Engineer: The target is a YkuD domain-containing protein from Chlorobaculum.

Target sequence: MNDSLQATEFAEAVIEFNDNRQRPFIIVDKKQAKLYVFDSNGFLLGKAPVLLGMAVGDDLPIEIARLPLSQIKQSYRITPAGRYIAEIGRDTHGKDVLWVDFSGNLAIHPVISVPKQNRLERLTSQTIEDNRISWGCINVPKMFFKKYILKSFMRTKGIVYILPEVKSIKDYLWFEK

Starting minibinder: KKSLSEDELRAAARELAAQGGRLSAQQAVFSRLDDASRRRLRDLIDEEVDRAASARRRTRQPQ

Co-folded model of the target and the binder:
Amino acid sequence: MNDSLQATEFAEAVIEFNDNRQRPFIIVDKKQAKLYVFDSNGFLLGKAPVLLGMAVGDDLPIEIARLPLSQIKQSYRITPAGRYIAEIGRDTHGKDVLWVDFSGNLAIHPVISVPKQNRLERLTSQTIEDNRISWGCINVPKMFFKKYILKSFMRTKGIVYILPEVKSIKDYLWFEK
Amino acid sequence: KKSLSEDELRAAARELAAQGGRLSAQQAVFSRLDDASRRRLRDLIDEEVDRAASARRRTRQPQ
Repeated sequence: MNDSLQATEFAEAVIEFNDNRQRPFIIVDKKQAKLYVFDSNGFLLGKAPVLLGMAVGDDLPIEIARLPLSQIKQSYRITPAGRYIAEIGRDTHGKDVLWVDFSGNLAIHPVISVPKQNRLERLTSQTIEDNRISWGCINVPKMFFKKYILKSFMRTKGIVYILPEVKSIKDYLWFEK
Repeated sequence: KKSLSEDELRAAARELAAQGGRLSAQQAVFSRLDDASRRRLRDLIDEEVDRAASARRRTRQPQ
């Protein structure tokens, strides 16, 4: 099936309205647990499966996003929909990550090992529900991060579009008419 | 639909930038504005986020 059709159609609109401000951009399709990297002209550079927050949902109040991880109930471990200005930064171990919303602790990063979570296996699963395990951050294959995300965002901020999975994309005003 | 002044748009942009890009916060404001005000507000939000302290100079441990 052509799982990339929704992301491609959304990317065409991004370019039509210049919503990416001529910067590279990422589209995250939470329904398909897929991530798409586009250059500043809207050409698809690569796509990959991702791990997402364990809860289905589109909205996460910023106050909850800022809580210590131990205080975030499972029902709030959401990868929130939105339009984010993202930039490469570092985690506390000096590893590169793409910060999507730094103050809300939301990042795209290479897949990490967490005891008993089997994240590498989940990342390759054909069962979409297996891709839901994080507190909200988006995990991608390590080589995909280096080849497409780090390379595209290392010297420029870019835009990350996290598409809604409960409400329709059409329920929101993403662009000016 | 409303048209907002530059000062009103800048105040809204600061408030929305603090929400970190969450879709529903932006929807509540954008839906009431005319096209020109929405375009200007988007530009001001991006400017405000770009002005904020860079994540490159700060660290956190994502999960």

Analyst: All structures and binding outcomes here are predictions from computer-built interfaces, not measurements.

Engineer: What happens in the trial of Gly21Ser + Gln61Lys on the binder?

Analyst: It ranks worse, so the starting design remains the parent sequence. Both positions lie in binder loops. Gly21 makes a backbone hydrogen bond with the target's Arg83, which serine trades for contact with neighbouring Tyr84. Lys61 loses glutamine's hydrogen bonds to the target's Thr92 and His93. Either loss could matter.

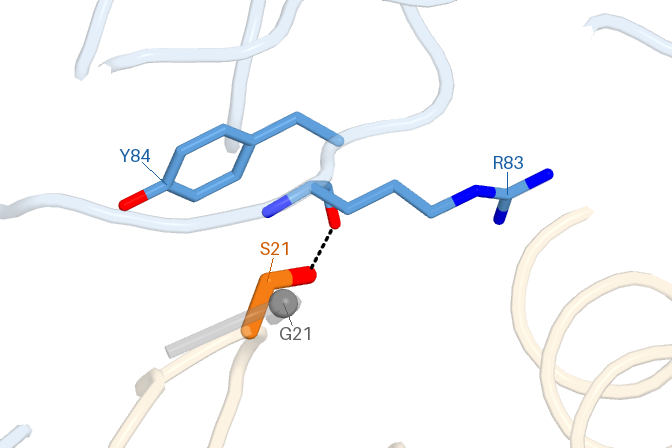
Gly21Ser beside target Arg83 and Tyr84, with the old side chain gray, the new one orange and target residues blue. Here and below, any dashes link polar atoms that lie close in one sampled model; the text follows the consensus of the predictions, so the two can differ.

Engineer: What about Leu23Val + Arg56Leu + Pro62Ala?

Analyst: This ranks worse too. In helix 2, Val23 lacks leucine's backbone hydrogen bond with the target's Ala81. In the binder's tail, Ala62 keeps contact with target His109 but gives up Asp91, Trp99 and Ala107, suggesting it is too small. Binder position 56 has little contact either way.

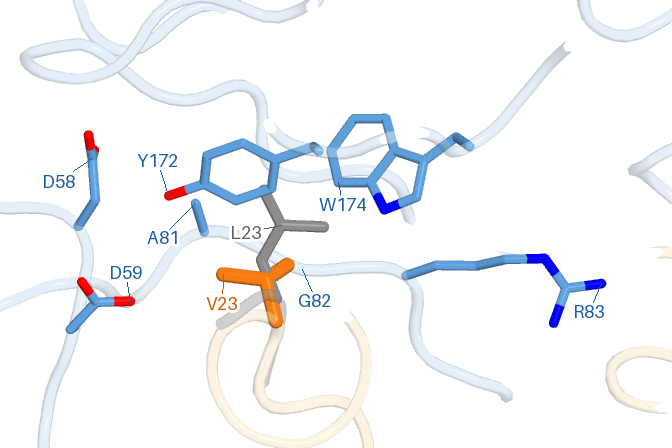
Leu23Val near target Ala81, Gly82, Tyr172 and Trp174.

Engineer: And Gly21Ser + Ser31Val + Val49Ile + Gln61Gly?

Analyst: The combination ranks worse. Serine again loses the backbone bond to the target's Arg83, and Gly61 has no side chain to hydrogen-bond with target Thr92 or His93. The binder's Val31 and Ile49 make much the same contacts as their predecessors, so the loop substitutions are likelier causes.

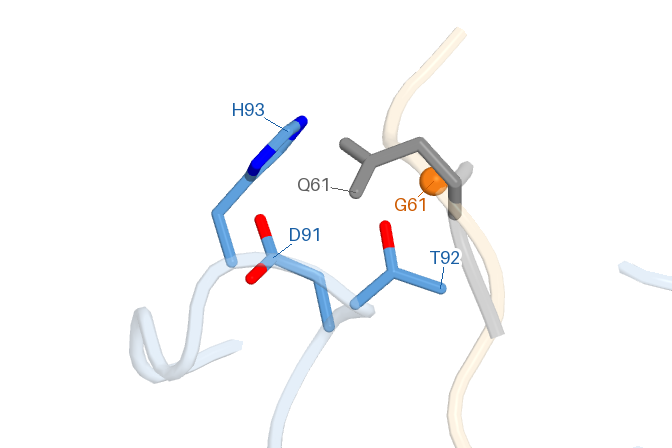
Gln61Gly beside target Asp91, Thr92 and His93.

Engineer: How does Leu23Ala + Ser24Asp + Arg39Glu do?

Analyst: It ranks better and becomes the parent sequence. In helix 3, Glu39 forms a salt bridge with the target's Arg21, whereas arginine lay against target Glu176. Ala23 touches less than leucine but retains the backbone bond to target Ala81. Asp24 replaces a hydrogen bond to target Asp59 with a normally unfavorable meeting of like charges. The salt bridge plausibly helps, though no substitution is isolated.

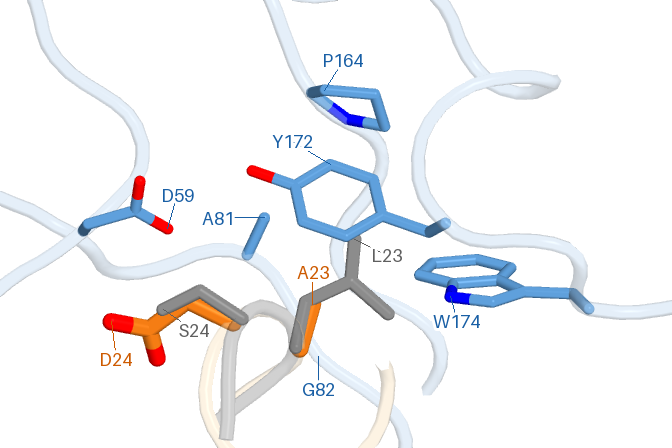
Leu23Ala + Ser24Asp near target Asp59, Ala81, Tyr172 and Trp174.

Engineer: What does Arg38Asn + Gln63Trp do?

Analyst: That pair ranks worse. Asn38 loses arginine's faint contact with the target's Glu176. At the binder's tip, Trp63 keeps glutamine's contacts with target Leu69 and Trp135, so the large ring finds no new partner. Binder Pro62 slips off target Ala107, but the cause of the decline is unclear.

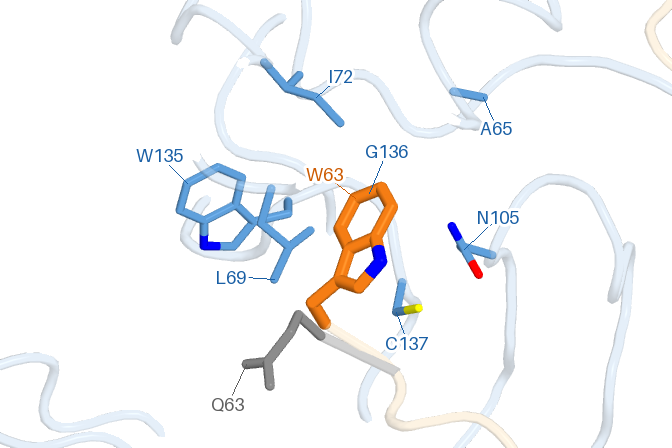
Gln63Trp near target Leu69, Trp135 and Cys137.

Engineer: How about Gln27Leu + Asp43Glu + Arg58Tyr?

Analyst: The result ranks far worse. Leu27 lies against the target's Asp171, Tyr172 and Leu173, but cannot make glutamine's hydrogen bond to the Asp171 backbone. Glu43 loses the salt bridge to target Arg21 despite keeping its charge, so length may matter there. Tyr58 contacts target Arg90 in place of Phe102.

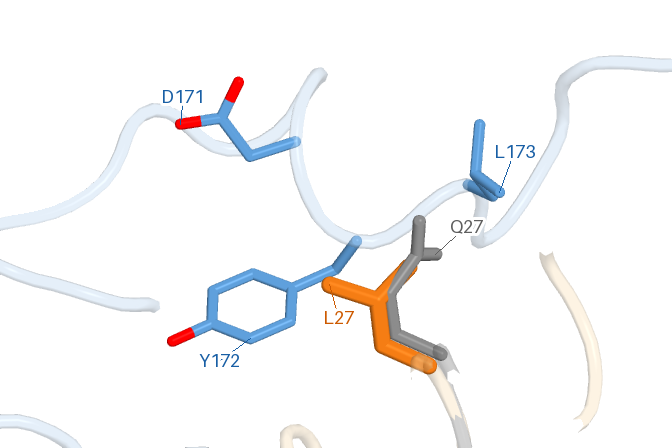
Gln27Leu beside target Asp171, Tyr172 and Leu173.

Engineer: And the trial of Ala23Tyr + Asp43Glu + Asp46Gln?

Analyst: It also ranks far worse. Tyr23 adds hydrogen bonds to the target backbone at Asp171 and Tyr172, but helix 3 loses its charge pairing. Glu43 again only grazes target Arg21, neutral Gln46 drops the salt bridge to target Arg83, and binder Asp50 parts from target Arg23. Those losses probably outweigh the gains.

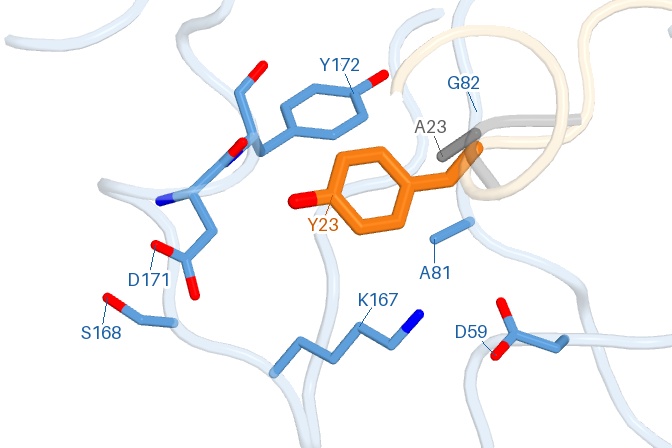
Ala23Tyr near target Ala81, Lys167, Asp171 and Tyr172.

Engineer: What comes of Arg22Phe + Pro62Val?

Analyst: This ranks far worse, and the binder has no reliably predicted placement, so its new contacts are unknown. In the parent sequence, Arg22 forms a salt bridge with the target's Asp101 and a hydrogen bond to the Leu60 backbone. A phenylalanine side chain can make neither, though this trial cannot separate the substitutions.

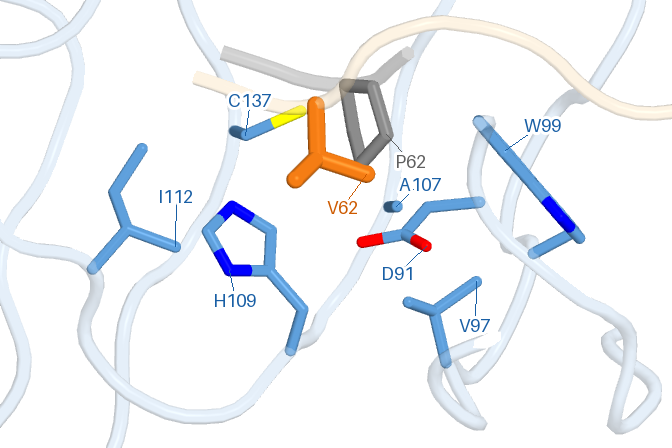
Pro62Val with target Asp91, Trp99, Ala107 and His109.

Engineer: What about Ala18Lys + Val49Phe + Ala55Leu + Pro62Val?

Analyst: This set ranks better, and all four enter the parent sequence. Where Ala55 had no lasting contact, leucine rests against the target's Glu87, Trp99 and Phe102 and bonds to Glu87 through its backbone. Covering those aromatic rings may help. Phe49 stays on target Ile85 and adds a backbone bond to Lys157, while Lys18 loses one to target Arg66. Val62 retains most of proline's contacts, which points toward Arg22Phe as the previous trial's problem.

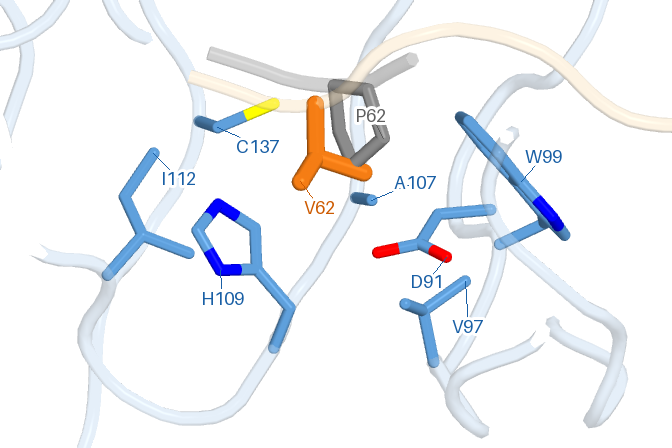
Pro62Val near target Asp91, Trp99 and His109.

Engineer: How does Gln19Arg + Gly21Met + Phe49Met fare?

Analyst: It ranks far worse, without a trustworthy model of the complex. Gln19 only brushed the target, while Phe49 covered the target's Ile85. Like both Gly21Ser trials, this one removes a glycine whose flexibility may permit the backbone bond to target Arg83, but that remains an inference.

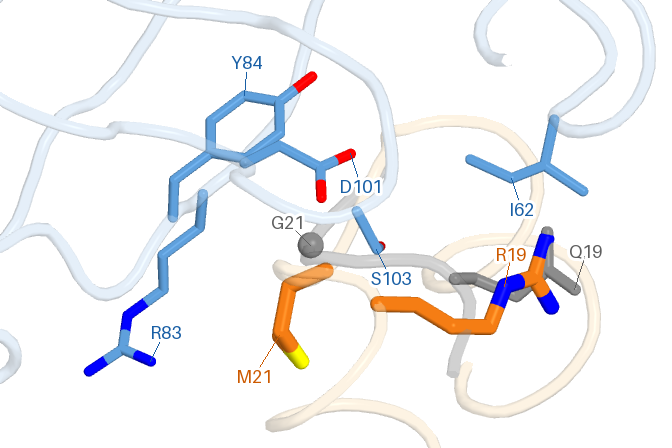
Gly21Met + Gln19Arg with target Ile62, Arg83, Tyr84 and Asp101.

Engineer: And Ser31Pro + Ala53Pro?

Analyst: The pair ranks better and joins the parent sequence. Neither position, in helix 2 and the tail respectively, holds a contact with the target before or after. Binder Gln26 newly meets target Trp174. Proline restricts the backbone and might favor a suitable shape, but the contacts offer little explanation.

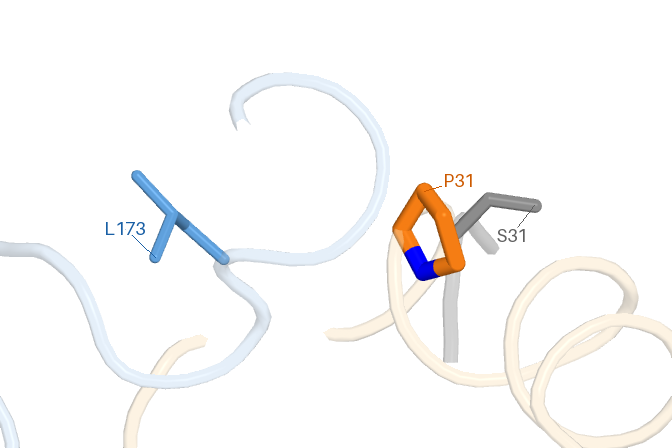
Ser31Pro with target Leu173.

Engineer: What happens with Asp46Gln + Arg60Pro + Val62Tyr?

Analyst: That ranks worse. Gln46 again forfeits the salt bridge to the target's Arg83. Pro60 still touches target Trp99 and Phe102 but, lacking a backbone NH and a polar side chain, loses arginine's hydrogen bonds to Thr92, Phe102 and Asn105. Tyr62 leaves valine's site by target Trp99 and His109 for Asn105, perhaps because it is too bulky.

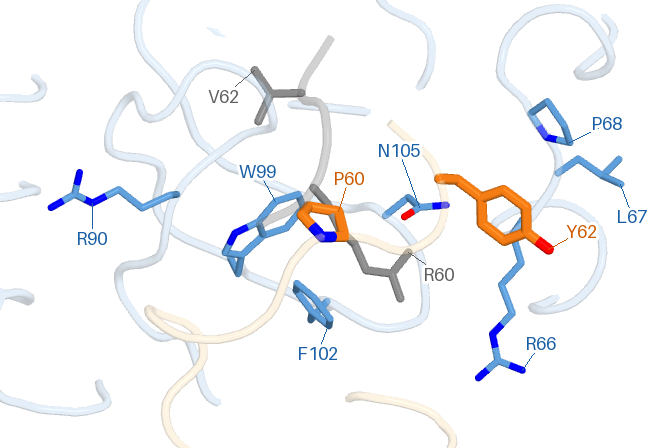
Val62Tyr + Arg60Pro near target Trp99, Phe102 and Asn105, with the old binder laid onto the new pose.

Engineer: How about Arg22Ile + Gln27Asn + Asp50Leu?

Analyst: The design ranks far worse. Ile22 keeps only its contact with the target's Tyr84, losing the Asp101 salt bridge. The shorter Asn27 bonds to target Asp59 instead of Asp171, and Leu50 cannot pair by charge with target Arg23. Backbone bonds from binder Gly21 and Ala23 vanish too, suggesting that this whole stretch loosens.

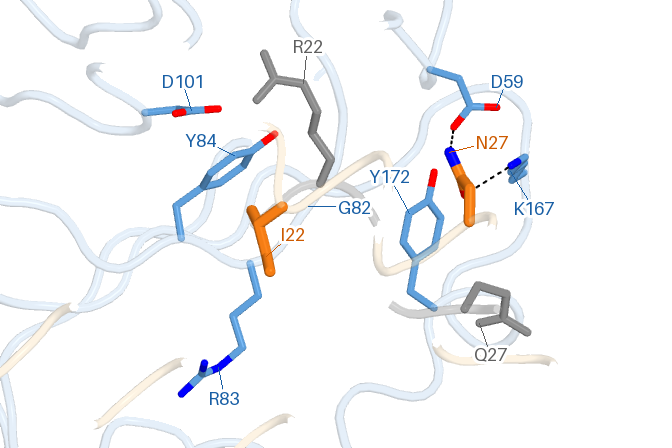
Arg22Ile + Gln27Asn near target Asp59, Tyr84 and Asp101.

Engineer: And Arg22Phe + Asp43Trp + Arg60Ser + Gln61Ile?

Analyst: These together rank far worse. Phe22 touches more of the target, including Ala65 and Pro80, but makes no salt bridge to Asp101. Trp43 lies against target Arg21 without aspartate's charge. Ser60 keeps the backbone bond to target Thr92 but loses the bonds to Phe102 and Asn105, and binder position 61 stays marginal. Added nonpolar contact apparently cannot replace these polar links.

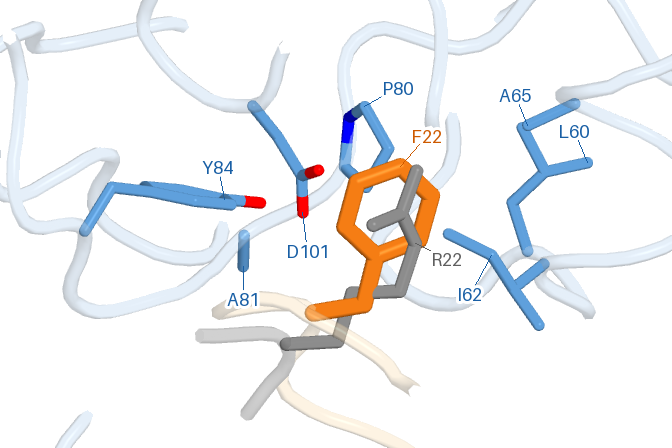
Arg22Phe among target Leu60, Ile62, Ala65, Pro80, Tyr84 and Asp101.

Engineer: What does Phe49Arg + Ser54His + Arg60Tyr give?

Analyst: It ranks far worse. Arg49 preserves phenylalanine's contacts, and His54 touches the target's Glu87 more than serine did. Tyr60, however, loses all of arginine's hydrogen bonds, and binder Leu55 comes away from target Glu87 and Trp99. A disturbed tail is a plausible cause.

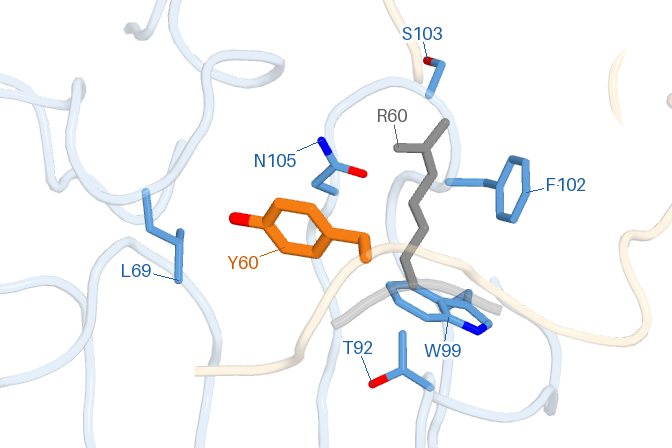
Arg60Tyr near target Leu69, Trp99, Phe102 and Asn105.

Engineer: And Lys18Glu + Arg38Ser + Leu55Phe?

Analyst: This ranks worse. Glu18 gains a backbone bond to the target's Arg66, Ser38 loses fleeting contact with target Trp174 and Glu176, and Phe55 has the same partners as leucine. The contacts do not account for the drop.

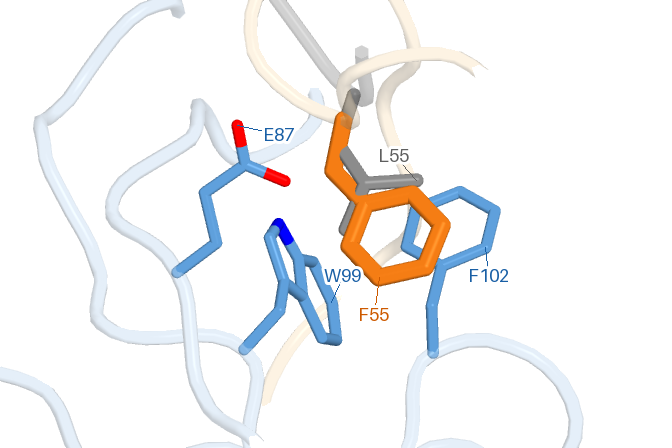
Leu55Phe beside target Glu87, Trp99 and Phe102.

Engineer: Which design is best overall?

Analyst: The one carrying Ala18Lys + Leu23Ala + Ser24Asp + Ser31Pro + Arg39Glu + Val49Phe + Ala53Pro + Ala55Leu + Pro62Val. It ranks far better than the start, and its interface is predicted with confidence.

Final sequence: KKSLSEDELRAAARELAKQGGRADAQQAVFPRLDDASRERLRDLIDEEFDRAPSLRRRTRQVQ

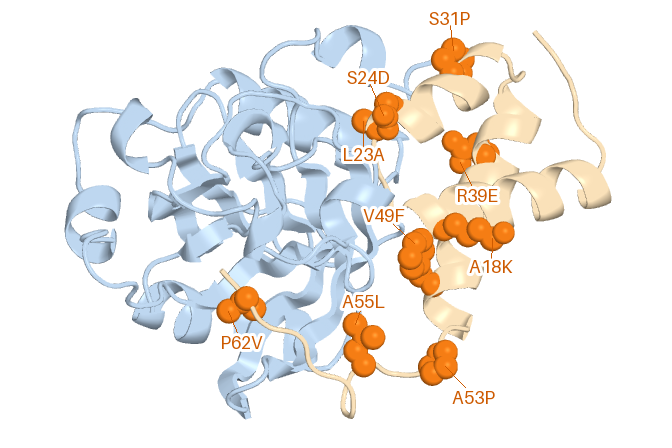
The final complex, with the target pale blue, the binder pale orange and side chains that differ from the start as orange spheres.

Engineer: What does this target want from a binder?

Analyst: Substitutions came in groups, so individual preferences are inferred. The predictions favor an acidic face on helix 3, with Glu39 and Asp43 pairing with target Arg21, Asp46 with target Arg83, and Asp50 with target Arg23. They favor binder Gly21 and Ala23 for backbone bonds to target Arg83 and Ala81, Arg22 for target Asp101, and Gln27 for the target's Asp171 backbone.

Nonpolar side chains suit binder position 49, with phenylalanine over target Ile85, and positions 55 and 62, with leucine and valine beside target Trp99. Binder Arg60 anchors the tail through hydrogen bonds to target Thr92, Phe102 and Asn105, while Gln63 bonds to the target backbone around Trp135.

The predictions disfavor replacing the binder's Gly21, Arg22 or Arg60, lengthening Asp43, neutralizing its helix 3 acids, and adding bulk at the cost of a salt bridge or hydrogen bond.